The target was the PpiC domain of the foldase PrsA from Clostridium botulinum: PNTMNVSHILVKTEDEAKKVKKRLDAKEDFAKVAKEVSQDGSKDKGGLLGDISYSDSNLDPTFLKAAIALKEGAISNPVHTQFGYHIIKINS

The starting design was a helical minibinder of 86 residues: SEAERELAELISFIRTREILLFGDALRKAMEDAGVLPGDSDETKADKIERAINAFAKLYPPDDDIAGPAIAEMRELLSRVREAIAQ

Predicted starting complex, target first:
Amino acid sequence: PNTMNVSHILVKTEDEAKKVKKRLDAKEDFAKVAKEVSQDGSKDKGGLLGDISYSDSNLDPTFLKAAIALKEGAISNPVHTQFGYHIIKINS
Amino acid sequence: SEAERELAELISFIRTREILLFGDALRKAMEDAGVLPGDSDETKADKIERAINAFAKLYPPDDDIAGPAIAEMRELLSRVREAIAQ
């Protein structure tokens, strides 16, 4: 397939992102954590962004590169973009 | 062309913020505007302007996050219109 299904949590600082990662590594539900802390519009959908093309030339390249590097089901370390710090999860 | 390059920059700016920051609010505004691949540069600019205006109505003018983003969208749109006029 040409797409991946992606979720993320966006926070303002690296320290906040590290705390999010620790909670997720401890097996807290990703959607619950996103609803509690995420700073972006996907918050109410549990961080779900939907299907994203591997070749989306209009998306932030740092975010896209990090998402592409993840295996299905994996959760990233903090990824820094101009919007803050992302924790990215590949759903499928 | 210069207009195509300026449009690409504006579209990329919007797409990234749609996905990573504003979610459905910006997505819906762009969907409702109905920009099509076959639209002329001027028609694309007109439709994107309507999307920006609709999106802007959702926030107070001094919103700390949406305000600066909307201002930049409008600046990029101005560059598109200048390029078209040449």

The site on the target mixed oily and polar chemistry. Its nonpolar side chains included Leu10, Val11, Leu59, Phe63 and Phe83. His8, Gln39, Asn58, Gln82 and His86 offered polar groups, while Asp40, Asp56, Asp60, Lys12 and Lys45 supplied charge.

Every structure and binding outcome here was computed, and none was measured. Each variant was made from the best design so far, called the template, and compared with it. The first template was the starting design, which had no reliable predicted position on the target.

## Variant 1: Ser12 and Thr16

Two substitutions were made in the binder's first helix, serine 12 to aspartate and threonine 16 to methionine. Neither original residue had dependable contacts. Predicted association seemed to stay just as poor, and the template was kept. The added negative charge and longer nonpolar side chain left the binder's placement uncertain.

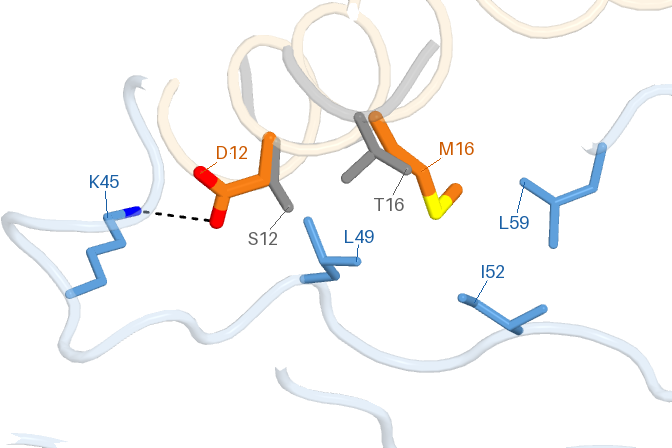
Serine 12 to aspartate and threonine 16 to methionine, with the old binder laid onto the new pose, old side chains gray, new ones orange, and target Lys45, Leu49, Ile52 and Leu59 blue. Only one of the repeated predictions is pictured each time, with dashes for its possible hydrogen bonds; the discussion ignores those that don't recur across predictions.

## Variant 2: Leu20

This variant changed leucine 20 to valine, at a first-helix position with no established partners. The binder was predicted to hold the target about as loosely as the template did. Valine is shorter and branches nearer the backbone, but it brought no definite binding mode and was dropped.

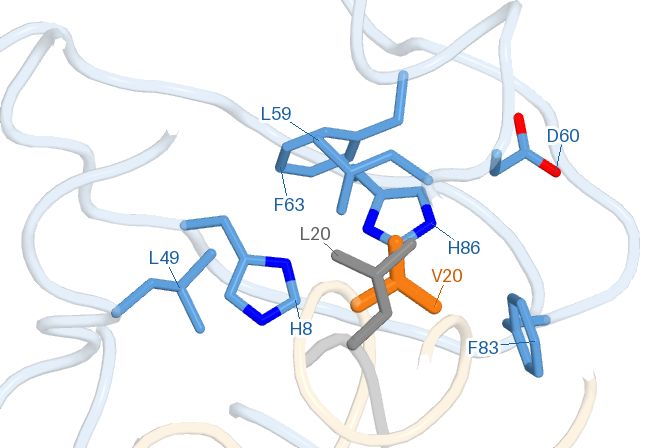
Leucine 20 to valine, with target His8, Leu59, Phe63, Phe83 and His86.

## Variant 3: Thr16

The substitution was threonine 16 to isoleucine, again with the old contacts unresolved. Its predicted effect on binding was null, so threonine stayed. Isoleucine kept the branched shape while removing the hydroxyl, and that extra hydrophobicity apparently did not suffice to seat the binder.

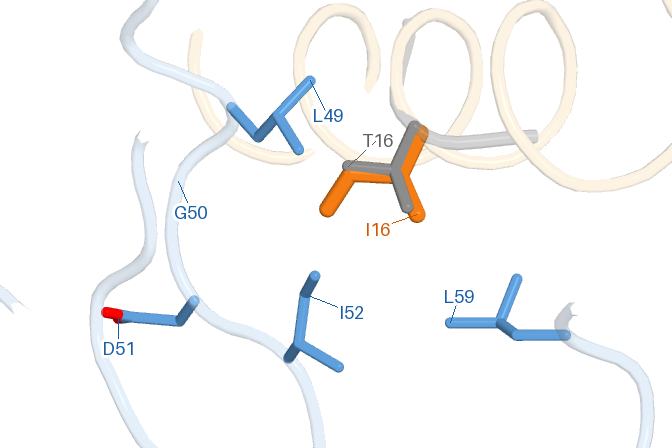
Threonine 16 to isoleucine, with the old binder overlaid on the new pose beside target Leu49, Gly50, Asp51, Ile52 and Leu59.

## Variant 4: Arg15 and Leu20

Arginine 15 to lysine was combined with leucine 20 to methionine, at first-helix positions whose partners were uncertain. The pair was expected to leave binding as weak as the template's and was not retained. Both exchanges preserved the general chemistry, one positive and one nonpolar, and the complex remained ill defined.

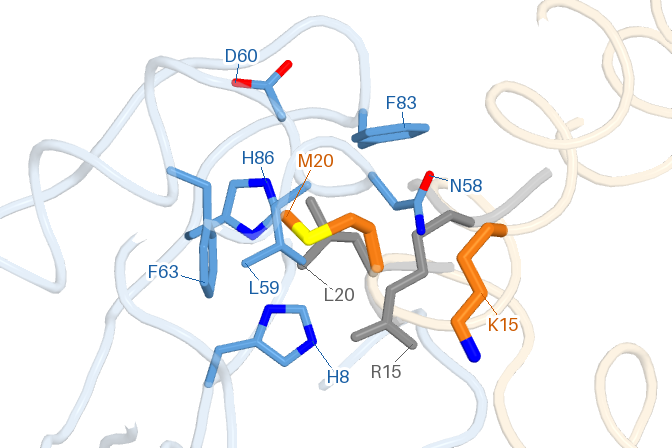
Arginine 15 to lysine and leucine 20 to methionine, with target Asn58, Leu59, Phe63 and Phe83.

## Variant 5: Phe55

The binder's third helix received phenylalanine 55 to leucine, replacing a ring with no assignable target contacts. In predicted binding, this variant matched the poorly ranked template, which remained in place. The smaller hydrophobic side chain yielded no trustworthy interface to interpret.

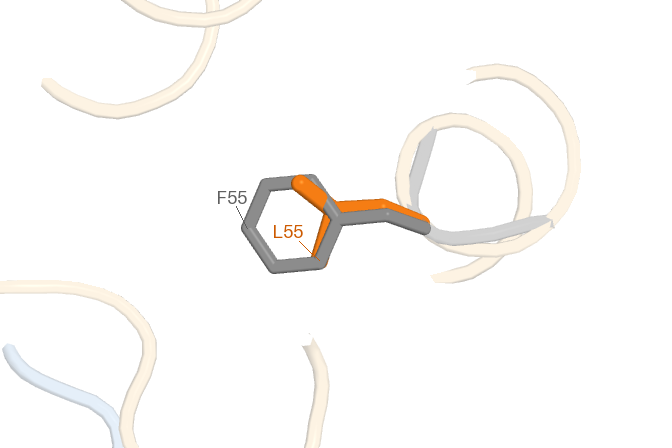
Phenylalanine 55 to leucine, with the old binder overlaid on the new pose and no target residue near enough to draw.

## Variant 6: Ser12 and Leu20

Serine 12 to asparagine accompanied leucine 20 to isoleucine, with neither old side chain reliably located against the target. Binding was predicted to be unchanged, and neither substitution was carried forward. An amide at one position and shifted branching at the other still left the docking unresolved.

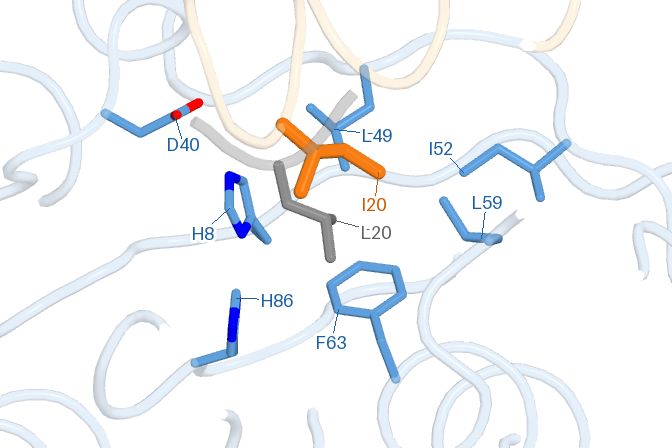
Leucine 20 to isoleucine, with target His8, Leu49, Ile52, Leu59, Phe63 and His86.

## Variant 7: Ser12 and Leu20

Here serine 12 to asparagine was paired with leucine 20 to phenylalanine, the original contacts again being unknown. Modelled association seemed no better or worse, and the template stood. An aromatic ring could in principle pack against the target's phenylalanines, but no credible arrangement emerged.

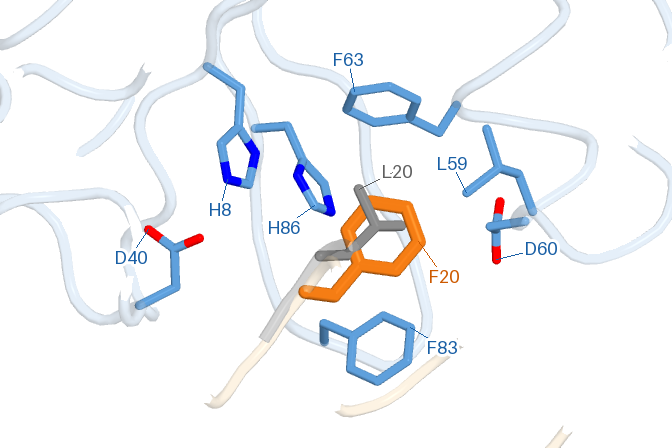
Leucine 20 to phenylalanine, with target His8, Leu59, Phe63, Phe83 and His86.

## Variant 8: Ala8 and Arg17

The first helix received alanine 8 to histidine and arginine 17 to tyrosine, at positions without defined partners. The binder's predicted hold was as loose as the template's, so both were discarded. Removing a positive charge while adding two rings did not settle its orientation.

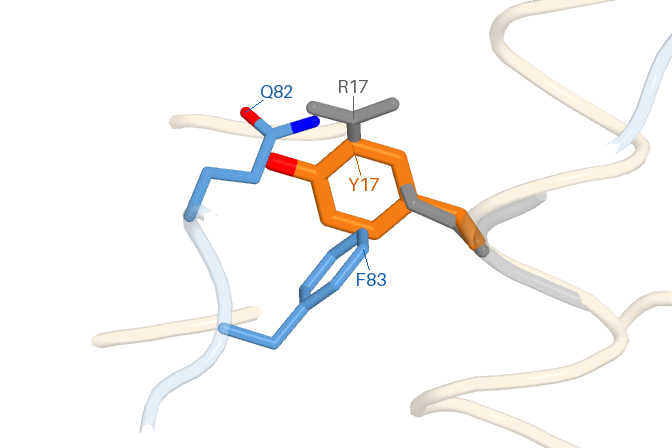
Arginine 17 to tyrosine, with target Gln82 and Phe83.

## Variant 9: Thr16

This variant changed threonine 16 to serine, with threonine's contacts still undetermined. The computed effect on binding was neutral, and the template was retained. Keeping the hydroxyl and losing the methyl group did no more to define the complex than isoleucine had.

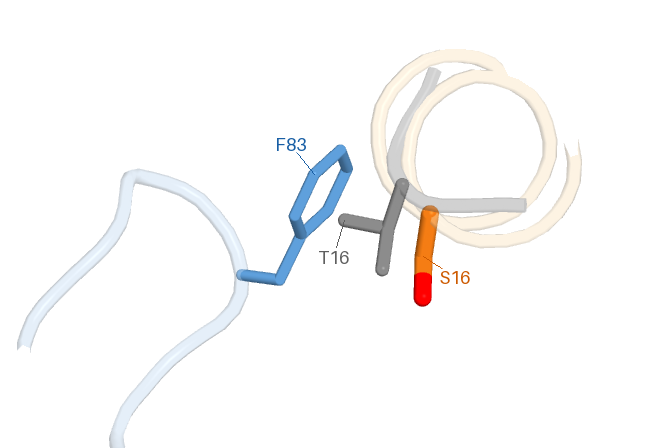
Threonine 16 to serine, with the old binder overlaid on the new pose beside target Phe83.

## Variant 10: Arg15

Arginine 15 to lysine was made alone, with no firm contacts known for the arginine. The variant was expected to bind as weakly as the template and was set aside. Carrying the same charge on a smaller end group left the placement in doubt.

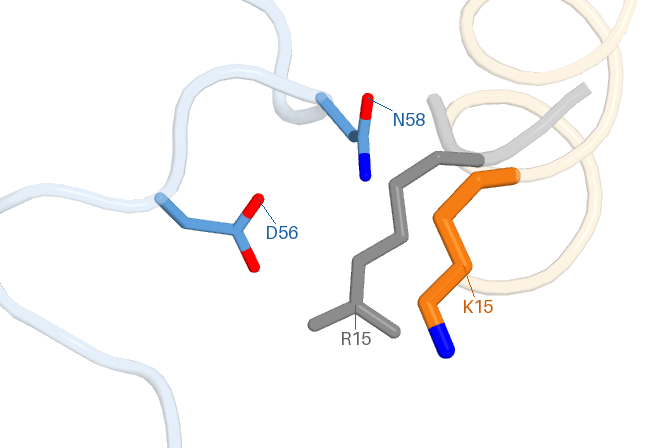
Arginine 15 to lysine, with target Asp56 and Asn58.

## Variant 11: Arg17

The substitution was arginine 17 to alanine, in the first helix, where the arginine had no established partners. This variant outperformed the template in predicted binding and replaced it.

The binder now had an interpretable position, in which Ala17 only grazed target Phe83. A plausible inference was that the helix needed to approach this ring closely and arginine had been in the way. The tyrosine in variant 8 had also removed the charge, without benefit, which pointed toward size as the obstacle, although a second substitution complicated that comparison.

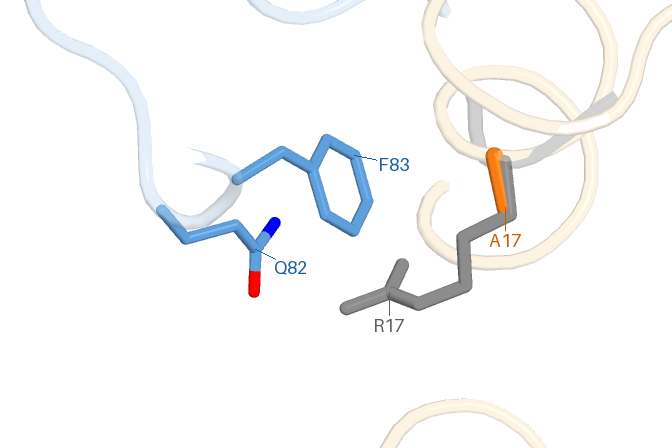
Arginine 17 to alanine, with target Gln82 and Phe83.

## Variant 12: Thr16 and Ile65

Threonine 16 to glutamine was combined with isoleucine 65 to leucine, in a binder loop. Thr16 had hydrogen-bonded to the backbone of target Asn58 and Asp60 and rested against Asp60 and Phe83, while Ile65 had touched target Gln39. Binding was predicted to remain about the same, and the template did not change.

Gln16 lay against target Leu59, Asp60 and Phe83, kept the bond to the Asp60 backbone and added one to Gln82. Leu65 met target Leu10, Lys12 and Gln39. Binder Leu21 and Asp64 also gained contact with target Leu10 and Lys12, respectively. However, binder Ser12 lost its hold on target Asn58, and binder Arg15 lost a salt bridge to target Asp56. The gains and losses may have cancelled.

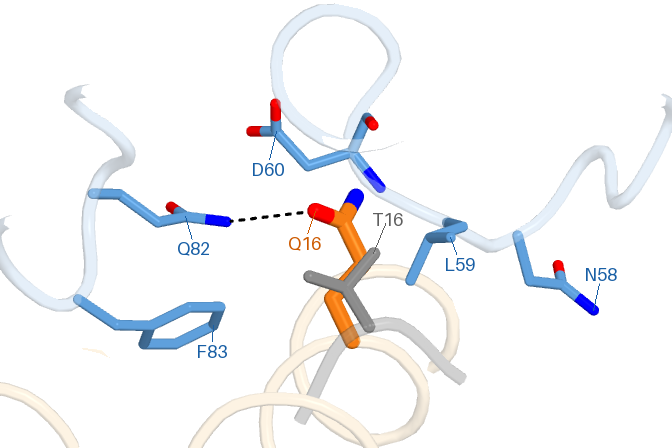
Threonine 16 to glutamine, with target Asn58, Leu59, Asp60, Gln82 and Phe83.

## Variant 13: Thr16 and Phe55

Threonine 16 to glutamine was paired with phenylalanine 55 to leucine. Thr16 had engaged target Asn58, Asp60 and Phe83, whereas Phe55 had made no consistent target contact. Predicted association improved greatly, and this variant became the template.

Gln16 hydrogen-bonded to target Gln82 and the Asn58 backbone while lying against Asn58, Leu59, Asp60 and Phe83. Its longer reach apparently let it span two target loops. Binder Leu21 gained contact with target Leu10 and Asp40, and the backbone of binder Asp64 bonded to target Lys12, although binder Ser12 again lost Asn58.

Leu55 also lacked a lasting target contact, so any contribution was probably indirect, perhaps through the binder's own packing. Neither substitution could take sole credit: Leu55 might have helped here, or Leu65 might have masked a benefit of glutamine in variant 12.

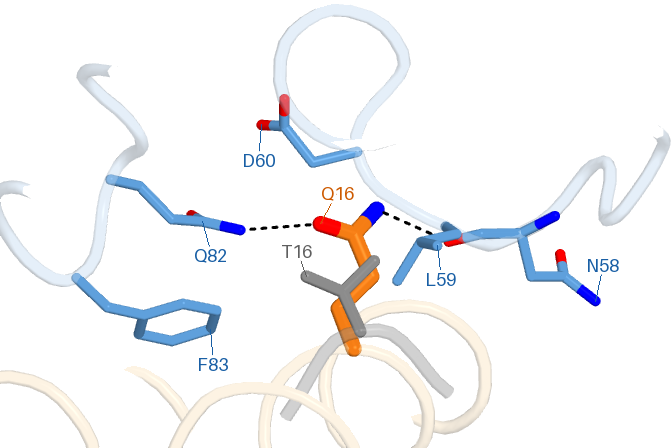
Threonine 16 to glutamine, shown with target Asn58, Leu59, Asp60, Gln82 and Phe83.

## Variant 14: Asp64

This variant changed aspartate 64 to tryptophan in the binder loop. Asp64 had touched target Lys12, bonded to it through its own backbone, and hydrogen-bonded to target Gln39. The binder was predicted to hold the target more loosely than the template did, so aspartate stayed.

Trp64 lay against target Val11, Lys12 and Gln39 and kept a bond to Gln39, but the bond to Lys12 disappeared. Binder Gln16 lost its bond to target Gln82, and binder Leu21 and Ile65 parted from target Leu10 and Val11, respectively. New contacts from binder Ser12, Gln16 and Ile65 apparently did not compensate. The bulky ring may have shifted the interface, and removing a negative charge beside a lysine may have added to the cost.

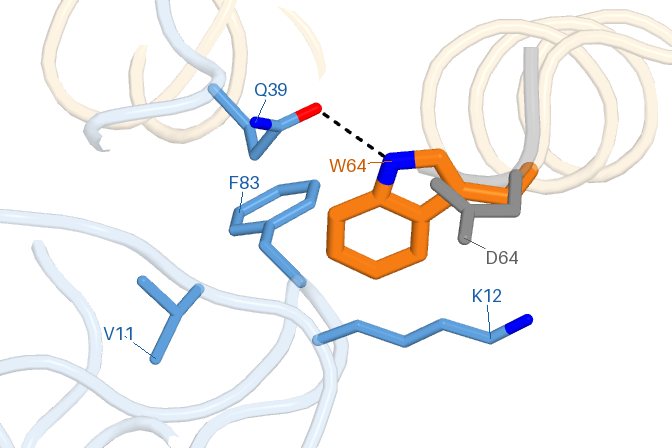
Aspartate 64 to tryptophan, with target Val11, Lys12, Gln39 and Phe83.

## Variant 15: Ile19, Leu20 and Leu21

The first helix received isoleucine 19 to arginine, leucine 20 to isoleucine and leucine 21 to alanine. Ile19 had touched target Leu59, and Leu20 had sat among target Leu59, Phe63, Phe83 and His86. Leu21 had contacted target Leu10, Asp40 and Phe83 and shared a backbone hydrogen bond with Gly41. The predicted effect on binding was slightly favorable, and all three were carried forward.

Arg19 still met target Leu59 and added a salt bridge to Asp56, a pairing suited to its nonpolar stem and charged tip. Ile20 exchanged target Leu59 for His8. Ala21 gave up target Leu10 but kept Gly41 and Phe83, and its backbone and that of binder Phe22 bonded to target Asp40. Meanwhile, binder Gln16 lost target Asn58 and Leu59. The new polar bonds may have narrowly outweighed these losses, but no substitution was isolated.

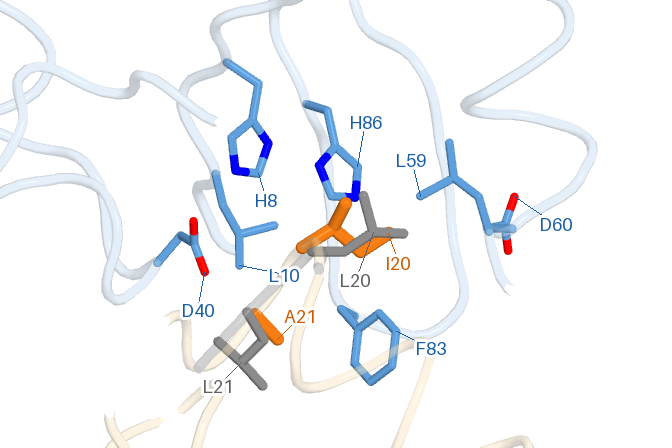
Leucine 20 to isoleucine and leucine 21 to alanine, with target His8, Leu10, Asp40, Leu59, Phe83 and His86.

## What the predictions favored

Variant 15 was the best design overall, with a confidently modelled interface and far better predicted binding than the start. It carried Gln16, Ala17, Arg19, Ile20, Ala21 and Leu55 as its changes.

Its sequence was: SEAERELAELISFIRQAERIAFGDALRKAMEDAGVLPGDSDETKADKIERAINALAKLYPPDDDIAGPAIAEMRELLSRVREAIAQ

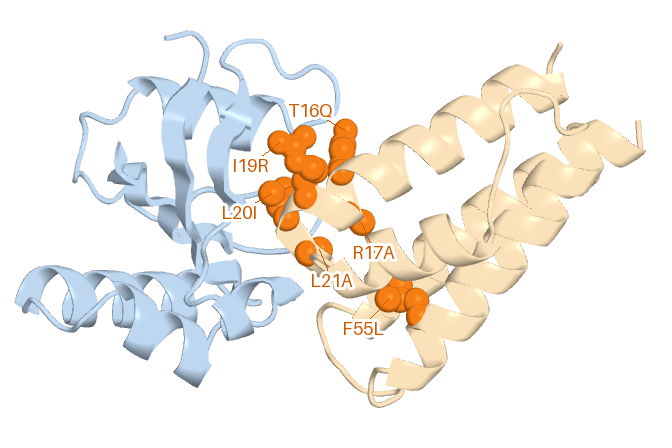
The whole final complex, with the target pale blue, the binder pale orange and side chains differing from the start as orange spheres.

The predictions favored a first helix laid closely over target Phe83, surrounding that ring with binder Phe13, Gln16, Ala17, Ile20 and Ala21, joined by Ala69 from the fourth helix. The clearest preference was for a small side chain at position 17. With less certainty, because they arrived in combinations, the models favored a long polar residue at 16, a positive one at 19 facing target Asp56, a hydrophobic one at 20, a small one at 21 and leucine at 55.

Around this center, the backbone of binder residues 21 and 22 engaged target Asp40, binder Asp24 paired with target Lys45, and binder Asp64 and Ile65 held target Lys12 and Gln39. The predictions argued against bulk at position 17 and against replacing the compact, acidic side chain at 64 with a large aromatic ring.